# Reading an antibody interface on the copper chaperone CopZ

The target is CopZ, a small protein that carries copper within bacteria.

Target sequence: MQVFNVQGMSCGHCVKAITQALQAKDPAASVRIDLAAKEVGVESTLTVDQVIAAISEEGYDVKVA

The binder is an antibody Fv, numbered sequentially along each chain.

Starting design: VH: QVQLVQSGAEVKKPGSSVKVSCKASGGSISDFKISWVRQAPGQGLEWMGWIMPIIDVTNYAQKFQGRVIITADESSNTAYMELNSLKSEDTAVYYCAKSNLLERIGDRYEPNSYLDIWGQGTMVTVSS VL: DIVLTQTPLSLPVSLGDQASISCRSSQSLLDAFGVYQLHWYLQKPGQSPKLLIYKASNRASGVPDRFSGSGSGTDFTLKISRVEAEDLGVYFCSQSLNRLLYTFGAGTKLELK

Predicted starting complex, target first:
């Protein structure tokens, strides 16, 4: 499991957008998002750089936790 | 309250196809993963595949690959399962069932993958 | 494929008995988030299946507290503390650890002696 700090997540729509972006690239991806902690946990076949790119393309500032 | 309502029973000849519908109410299918599960008379449950309508991604169990087509129409809030080249052993009740793509647990969001709402089932009988 | 083996296949009971149903998986069902992706469904006669327990031990909405799920790794148990007539039917375990291929146990029929 890879964990990322993601800034700018404020609502359920943001959570949905991030989850869908990752699952479009890996339909088997499992995603957990904690709005209070500003964390996204990902279990997938994607590399760290691929996850960062997918979340960044949705308009969020993302770093490895 | 989310409900899934399926189309009525069908009687089919071998070699034909059937298309079963699954209409959602009380929620949008864009928020669901829709699975299809069948049960032959007196038998257990057999998962056939799922669709994530929002991103139009499907996955099928290998046993049904090439014979099953799962689709969704978001404008009618309906999912469909088509099974081709029917045989007598395809006689079964066919269920649609959903899981949420997104579930809130406190401050946390995660997909779920358990099937929390099931349709009433559609009997498909394949006989000559 | 992840194979789920349920025992027993048939469980005759008297009303008021405690019942216990086992589900054994061919591999661990622990996911990367520390959650067991093992679920239980009840199919009453003439009805579609209904979710009872999700993620090994969580009761679905409206499920009475006489139902409990437990287990870890490959071994899971569903218990009914006092069987009522409305509990009769077939119990299926299911796994969703493989998000591309869900599988079910063969079922356990809970029936009156």
């Amino acid at each position: 499991m890879q964990v990322f700090n993601v800034q700018g997540m404020s609502c359920g729509h943001c959570v949905k957008a991030i989850t869908q972006a990752l699952q479009a690239k890996d339909p088997a991806a499992s995603v957990r998002i904690d709005l209070a902690a500003k964390e996204v946990g990902v279990e997938s076949t994607l590399t760290v750089d691929q996850v960062i790119a997918a979340i960044s393309e949705e308009g969020y500032d993302v770093k490895v936790a | 309250q989310v409900q899934l309502v399926q189309s009525g029973a069908e009687v089919k000849k071998p070699g034909s196809s059937v298309k079963v519908s699954c209409k959602a109410s009380g929620g949008s299918i864009s928020d669901f993963k829709i699975s299809w599960v069948r049960q032959a008379p007196g038998q257990g449950l057999e998962w056939m595949g799922w669709i994530m309508p929002i991103i139009d991604v499907t996955n099928y169990a290998q046993k049904f690959q090439g014979r099953v087509i799962i689709t969704a129409d978001e404008s009618s809030n309906t999912a469909y399962m088509e099974l081709n080249s029917l045989k007598s052993e395809d006689t079964a009740v066919y269920y649609c069932a959903k899981s949420n793509l997104l579930e809130r647990i406190g401050d946390r969001y995660e997909p779920n993958s358990y099937l929390d709402i099931w349709g009433q089932g559609t009997m498909v009988t394949v006989s000559s | 494929d992840i194979v789920l083996t349920q025992t027993p296949l048939s469980l005759p009971v008297s009303l008021g008995d405690q019942a216990s149903i086992s589900c054994r998986s061919s591999q661990s069902l622990l996911d990367a988030f520390g959650v067991y992706q093992l679920h239980w469904y009840l199919q009453k006669p003439g009805q579609s299946p209904k979710l009872l327990i999700y993620k090994a031990s969580n009761r679905a909405s409206g499920v009475p507290d006489r139902f409990s799920g437990s287990g870890s790794g490959t071994d899971f148990t569903l218990k009914i503390s006092r069987v009522e007539a409305e509990d009769l039917g077939v119990y299926f375990c299911s796994q969703s650890l493989n998000r591309l291929l869900y599988t079910f146990g063969a079922g356990t029929k809970l029936e009156l002696k």

Every structure and outcome here comes from computational prediction, and none was measured. Binder residues are labelled VH or VL.

CDR-H3 runs along a CopZ strand, with backbone hydrogen bonds from VH Tyr109 to target Ile33 and from VH Asp107 to target Leu35. VH Glu110 forms a salt bridge with target Arg32, and VL Phe33 lies across the neighbouring sheet. On the adjacent helix, VH Asp31 pairs with target Lys16, while CDR-H2 covers target Gln20, Gln23 and Ala24 and reaches Pro27 in the following loop.

Each variant is built on, and compared with, the best design so far, called the baseline.

## 1. VH Asp31 to Ser, Met52 to Gln and Leu102 to Arg

Predicted binding is much weaker, and the baseline stays. The model cannot place this variant reliably. Ser gives up the salt bridge to target Lys16, and Arg puts positive charge where Leu met target Val15 and Lys16. Either could hurt, as could a polar Gln beside target Pro27.

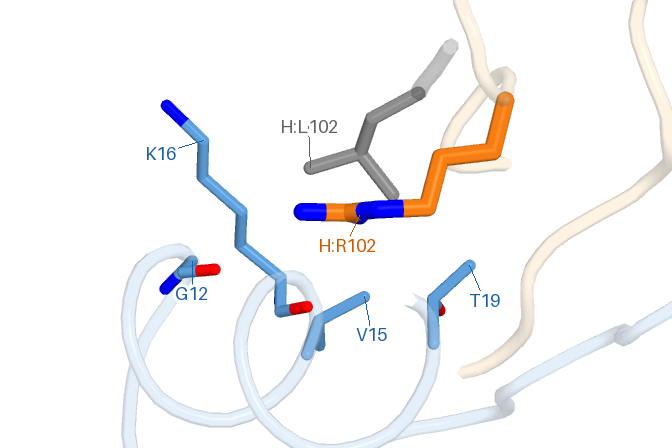
VH Leu102 to Arg, overlaid on the baseline pose, with the old side chain gray, the new one orange and target Gly12, Val15, Lys16 and Thr19 blue. Dashes in these pictures mark polar contacts in a single prediction; the text counts only contacts that most of the models share.

## 2. VH Ile55 to Leu, Asp107 to Trp, Tyr109 to Leu and Glu110 to Gln

This variant ranks far lower and is dropped. No dependable pose emerges. The edits remove the aromatic ring beside target Val15 and Leu35, neutralize the partner of target Arg32 and add bulk near target Ala36, so the cause cannot be singled out.

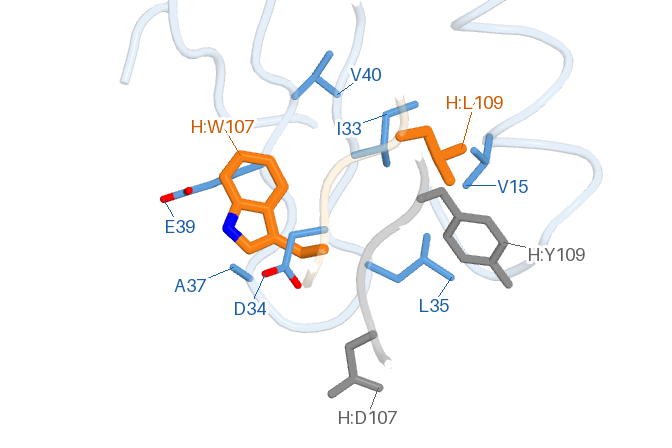
VH Tyr109 to Leu and Asp107 to Trp, overlaid on the baseline pose near target Val15, Ile33, Asp34 and Leu35.

## 3. VH Ile55 to Leu, Asp107 to Gly and Tyr109 to Phe; VL Arg99 to Ile

These edits are predicted to impair binding and are not kept. The pose is uncertain even though Phe preserves the ring. Gly might loosen the backbone that bonds to target Leu35, but the edits are not separated.

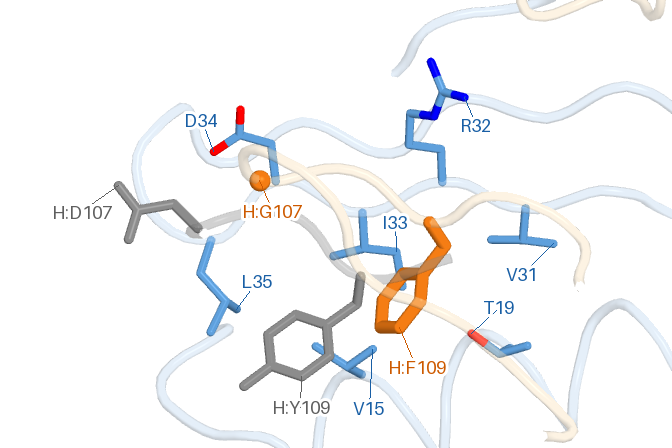
VH Tyr109 to Phe and Asp107 to Gly, overlaid on the baseline pose near target Val15, Ile33 and Leu35.

## 4. VH Pro111 to Ile

The edit is predicted to improve binding and enters the baseline. Pro touched only target Val31, whereas Ile also reaches target Ser30 and Thr19, spanning strand and helix. Its branched side chain probably fills that space better, and Ile suits an extended backbone.

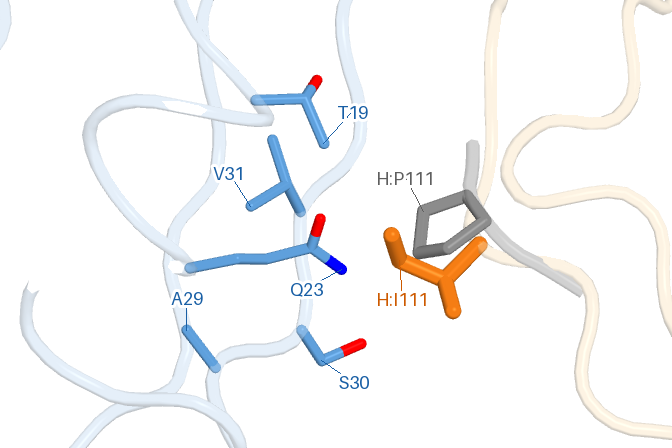
VH Pro111 to Ile among target Thr19, Gln23, Ala29, Ser30 and Val31.

## 5. VH Met52 to Ile, Asp107 to Asn and Asn112 to Val

The variant ranks higher, and all three edits carry forward. Contacts do little to explain the gain. VH Ile52 only grazes target Gln23, VH Val112 makes no lasting contact, and VH Asn107 keeps the backbone bond to target Leu35. Removing negative charge near target Asp34 may help.

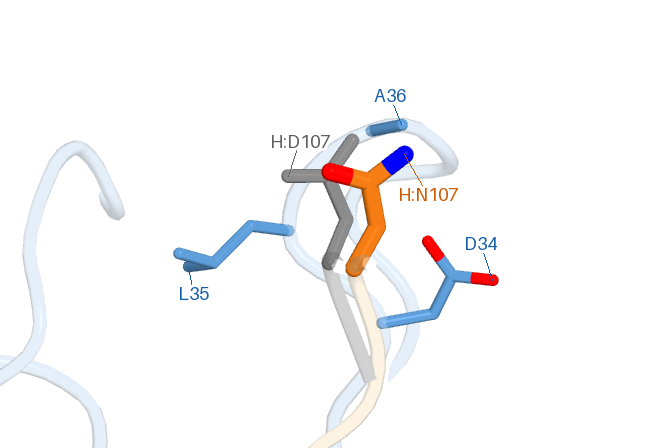
VH Asp107 to Asn beside target Asp34, Leu35 and Ala36.

## 6. VH Glu110 to Lys; VL Phe33 to His and Arg99 to Val

By the model, this variant is far less likely to bind, so the baseline holds. Its position on CopZ is unresolved. Lys replaces the salt-bridge partner of target Arg32 with a like charge, while His offers a smaller, more polar ring where Phe covered the sheet. Val also cannot make the old side chain's hydrogen bond to target Ser30.

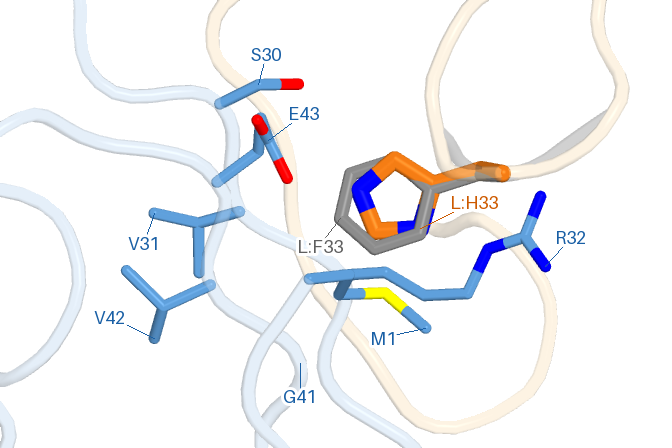
VL Phe33 to His, overlaid on the baseline pose near target Met1, Ser30, Val31, Arg32 and Gly41.

## 7. VH Ile52 to Met, Asn107 to Asp and Ile111 to Pro

Predicted binding is much weaker, and these reversions are discarded. Pro loses target Thr19, Gln23 and Ser30 and only brushes Val31, while the other two positions keep their contacts. VH Trp50 also leaves target Pro27. Given variant 4, Pro is the likeliest cause.

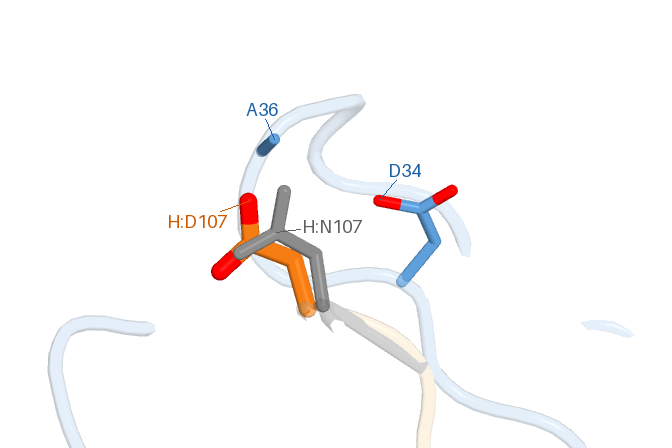
VH Asn107 to Asp beside target Asp34 and Ala36.

## 8. VH Asp31 to Pro

The variant ranks lower and is set aside. The salt bridge to target Lys16 disappears with nothing in its place. This single edit suggests that the charge pair matters, although Pro may also distort CDR-H1.

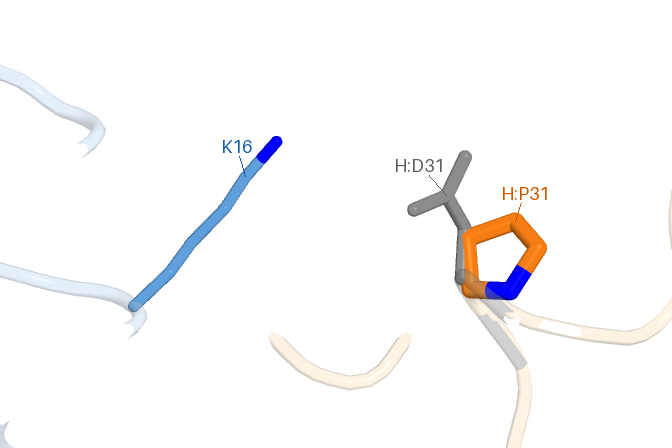
VH Asp31 to Pro near target Lys16.

## 9. VH Asp31 to Ile and Trp50 to Asn; VL Val35 to Asp

These edits are predicted to impair binding severely, leaving the baseline unchanged. The model finds no convincing arrangement. Target Lys16 again loses its acidic partner, and target Pro27 loses the Trp ring, a favourable surface for proline. Any attraction between VL Asp35 and target Arg32 appears insufficient to compensate.

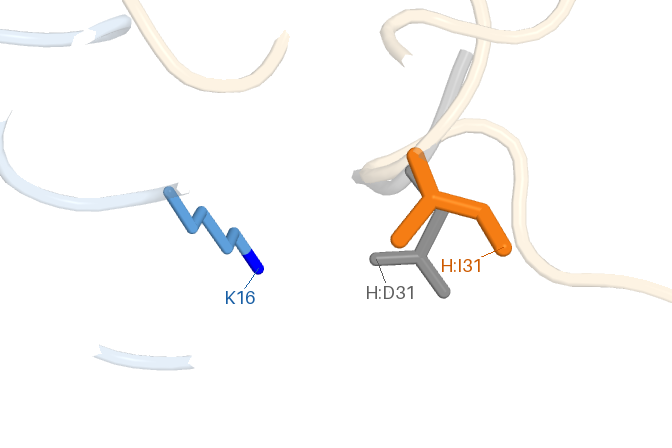
VH Asp31 to Ile near target Lys16.

## 10. VH Arg108 to Pro, Tyr109 to Thr and Glu110 to Phe

This combination ranks far lower and is rejected. With no trustworthy pose, we can only reason from the old contacts. Pro may bend the segment that follows the target strand, Thr offers less surface to target Val15 and Leu35, and Phe cannot form a salt bridge with target Arg32.

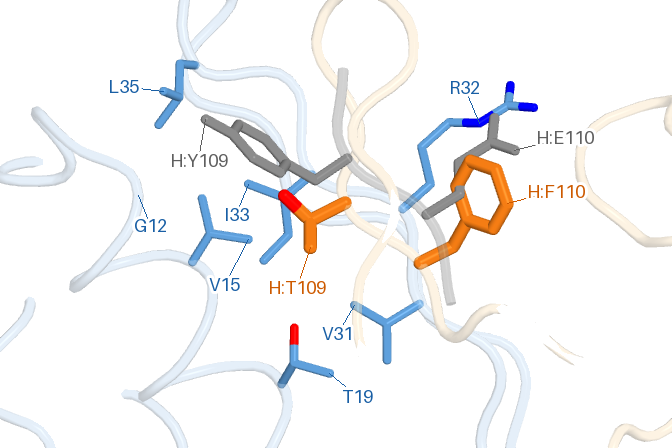
VH Tyr109 to Thr and Glu110 to Phe, overlaid on the baseline pose near target Val15, Arg32, Ile33 and Leu35.

## 11. VH Leu102 to Phe

Predicted binding is weaker, so Leu stays. In the baseline it meets target Val15, Lys16 and Thr19, but Phe loses Thr19. A flat, rigid ring seems to fit this helix face less well, despite being larger and still hydrophobic.

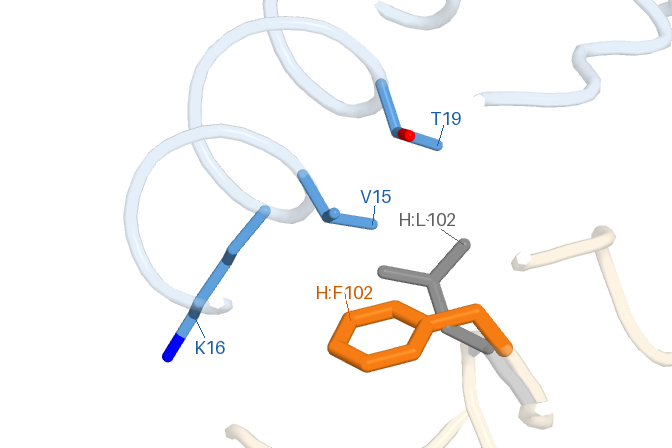
VH Leu102 to Phe against target Val15, Lys16 and Thr19.

## 12. VH Ile52 to Met and Ser99 to Glu; VL Leu100 to Ala

The model finds this variant less likely to bind, and it is not adopted. Met sits more closely against target Gln23, while Ala retains only a glancing contact with target Ala28. Glu has no persistent target contact, so any effect it has is probably indirect.

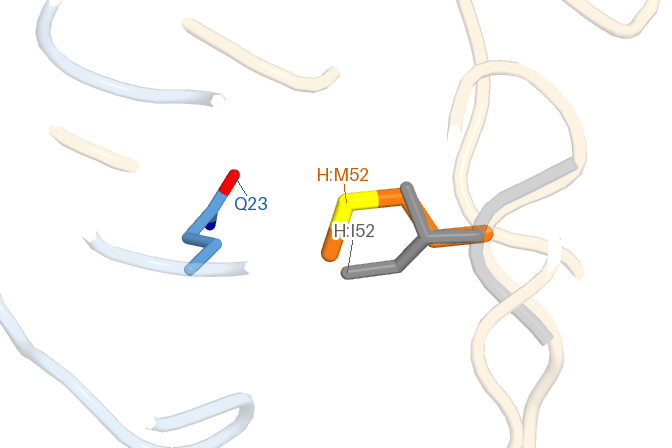
VH Ile52 to Met beside target Gln23.

## 13. VH Arg104 to Gln and Arg108 to Thr; VL Gln37 to Lys and Arg99 to Pro

Predicted binding is stronger, and this variant becomes the baseline. Thr keeps contact with target Arg32 without placing a positive charge beside it, a plausible but unisolated source of the gain. Pro stays against target Ala28 but loses the hydrogen bond to Ser30, and VL Ala32 gains target Met1. Neither VH Gln104 nor VL Lys37 consistently touches CopZ.

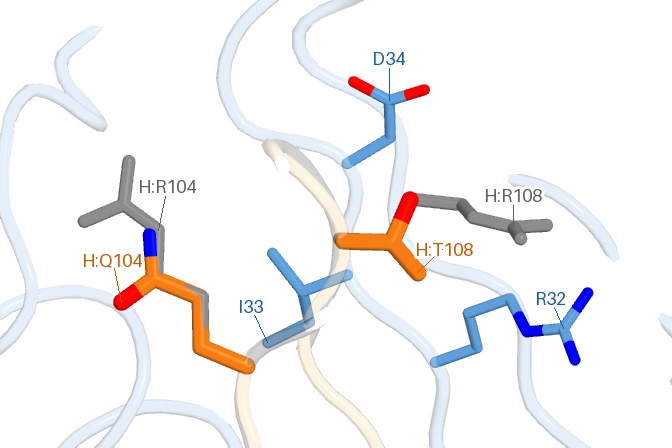
VH Arg108 to Thr and Arg104 to Gln, with target Arg32, Ile33 and Asp34.

## 14. VH Thr58 to Ile

The ranking is essentially unchanged, and Thr is retained. Neither side chain engages CopZ, so the added hydrophobic surface presumably has nothing on the target to cover.

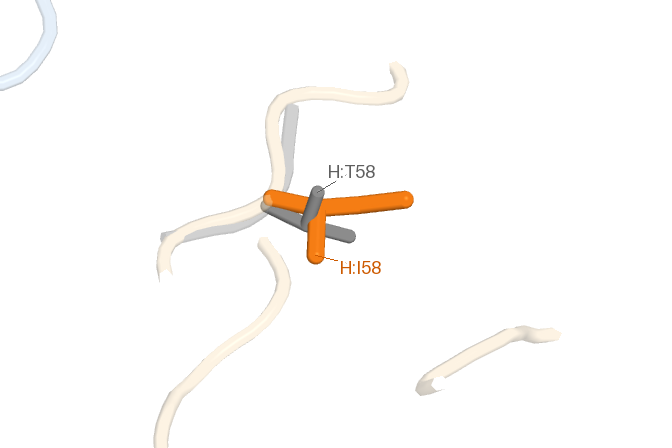
VH Thr58 to Ile, with no target residue close enough to draw.

## 15. VH Leu101 to Val, Asn107 to Lys and Tyr109 to Lys

Binding is predicted to weaken sharply, so the baseline stands. The model settles on no reliable pose. Lys in place of Tyr brings charge to the hydrophobic patch of target Val15 and Leu35, which is a likely problem, though the other edits may contribute.

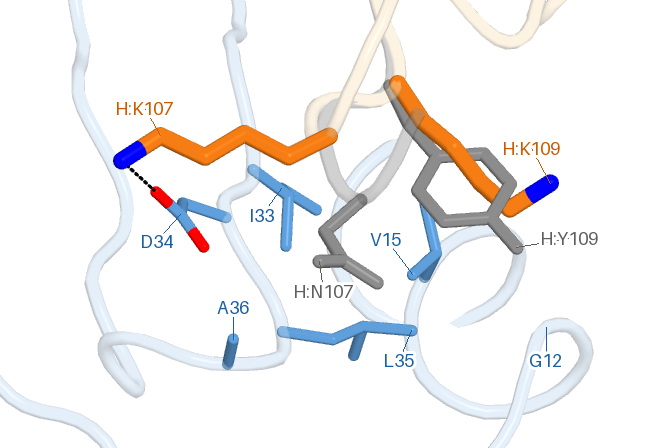
VH Tyr109 to Lys and Asn107 to Lys, overlaid on the baseline pose near target Val15, Asp34, Leu35 and Ala36.

## 16. VH Ile52 to Met, Val57 to Ile and Leu101 to Asn; VL Leu100 to Ala

The variant ranks about level with the baseline and is not kept. Met and Ile add contact with target Gln23, while Asn and Ala let go of target Gln20 and Ala28, respectively. These changes may cancel. Since the Met and Ala edits also appeared in variant 12, suspicion there shifts toward VH Glu99, although the backgrounds differ.

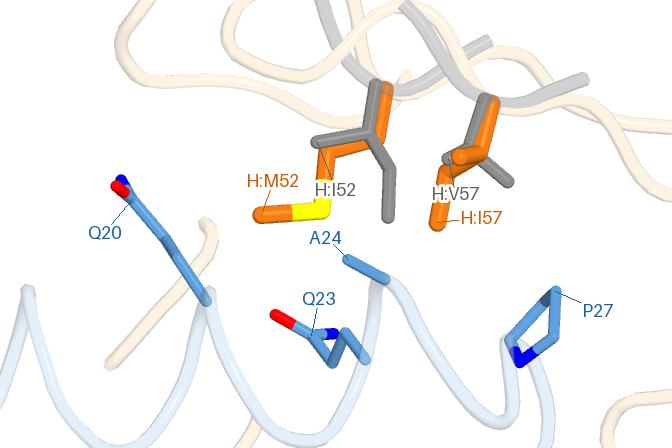
VH Val57 to Ile and Ile52 to Met near target Gln20, Gln23, Ala24 and Pro27.

## 17. VH Leu101 to Met, Leu102 to Met, Thr108 to Gly and Ile111 to Tyr

By the model, binding is much less likely, and the edits are dropped. Tyr gains a backbone hydrogen bond to target Val31 but loses Thr19 and Ser30. VH Met102 trades target Lys16 for Val31, Gly leaves target Arg32, and VH Asn107 loses target Ala36. Together these shifts suggest that CDR-H3 is seated less well.

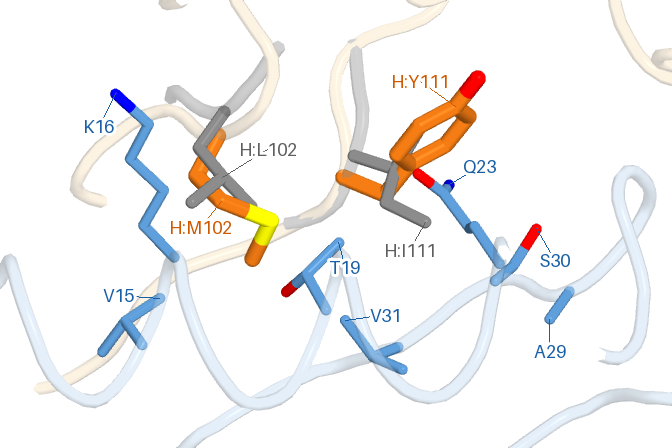
VH Ile111 to Tyr and Leu102 to Met near target Val15, Thr19, Gln23 and Val31.

## 18. VH Ile55 to Val, Asn107 to Asp and Ile111 to Thr; VL Ala32 to Ile

Predicted binding is about the same, so the baseline remains. Val loses target Gln23, and Asp loses the backbone bond to target Leu35. Thr covers less surface than Ile but hydrogen-bonds to the backbone of target Val31, which may compensate. VL Ile32 keeps the contacts with target Met1 and Glu43.

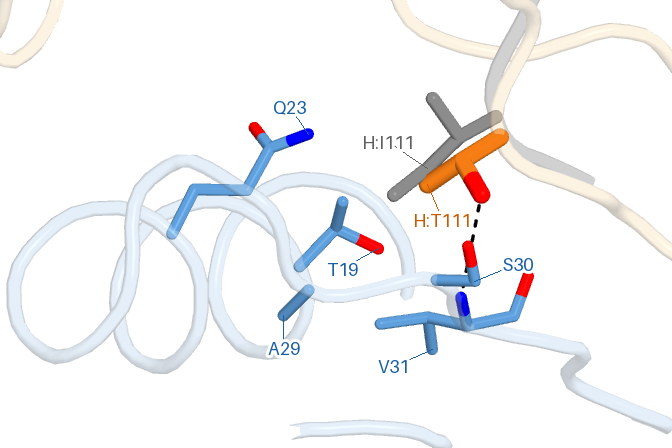
VH Ile111 to Thr near target Thr19, Gln23, Ser30 and Val31.

## What CopZ wants from a binder

The best design is variant 13, which ranks far above the start and has a confidently predicted interface. It carries VH Ile52, Gln104, Asn107, Thr108, Ile111 and Val112, with VL Lys37 and Pro99.

Final design: VH: QVQLVQSGAEVKKPGSSVKVSCKASGGSISDFKISWVRQAPGQGLEWMGWIIPIIDVTNYAQKFQGRVIITADESSNTAYMELNSLKSEDTAVYYCAKSNLLEQIGNTYEIVSYLDIWGQGTMVTVSS VL: DIVLTQTPLSLPVSLGDQASISCRSSQSLLDAFGVYKLHWYLQKPGQSPKLLIYKASNRASGVPDRFSGSGSGTDFTLKISRVEAEDLGVYFCSQSLNPLLYTFGAGTKLELK

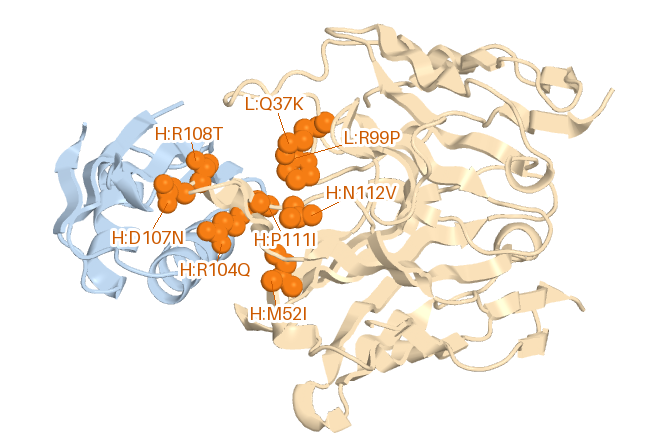
The final complex, with CopZ pale blue, the binder pale orange and side chains that differ from the start as orange spheres.

The predictions favor a CDR-H3 that bonds to the target backbone at Ile33 and Leu35 and fills the space between strand and helix. Single edits give the clearest evidence: Ile over Pro at VH 111, Leu over Phe at VH 102, and Asp over Pro at VH 31, facing target Lys16. Thr, branched like Ile, also appears tolerable at VH 111.

Grouped edits more tentatively support Tyr at VH 109 against target Val15 and Leu35, and Glu at VH 110 opposite target Arg32. They also favor a small neutral residue such as Thr at VH 108, and aromatic rings at VL 33 over the sheet and VH 50 against target Pro27.

The changes to avoid, by these predictions, are removing either salt bridge, adding positive charge beside target Arg32 or Lys16, putting charge against the hydrophobic patch, and using Pro or bulky rings where branched side chains already fit.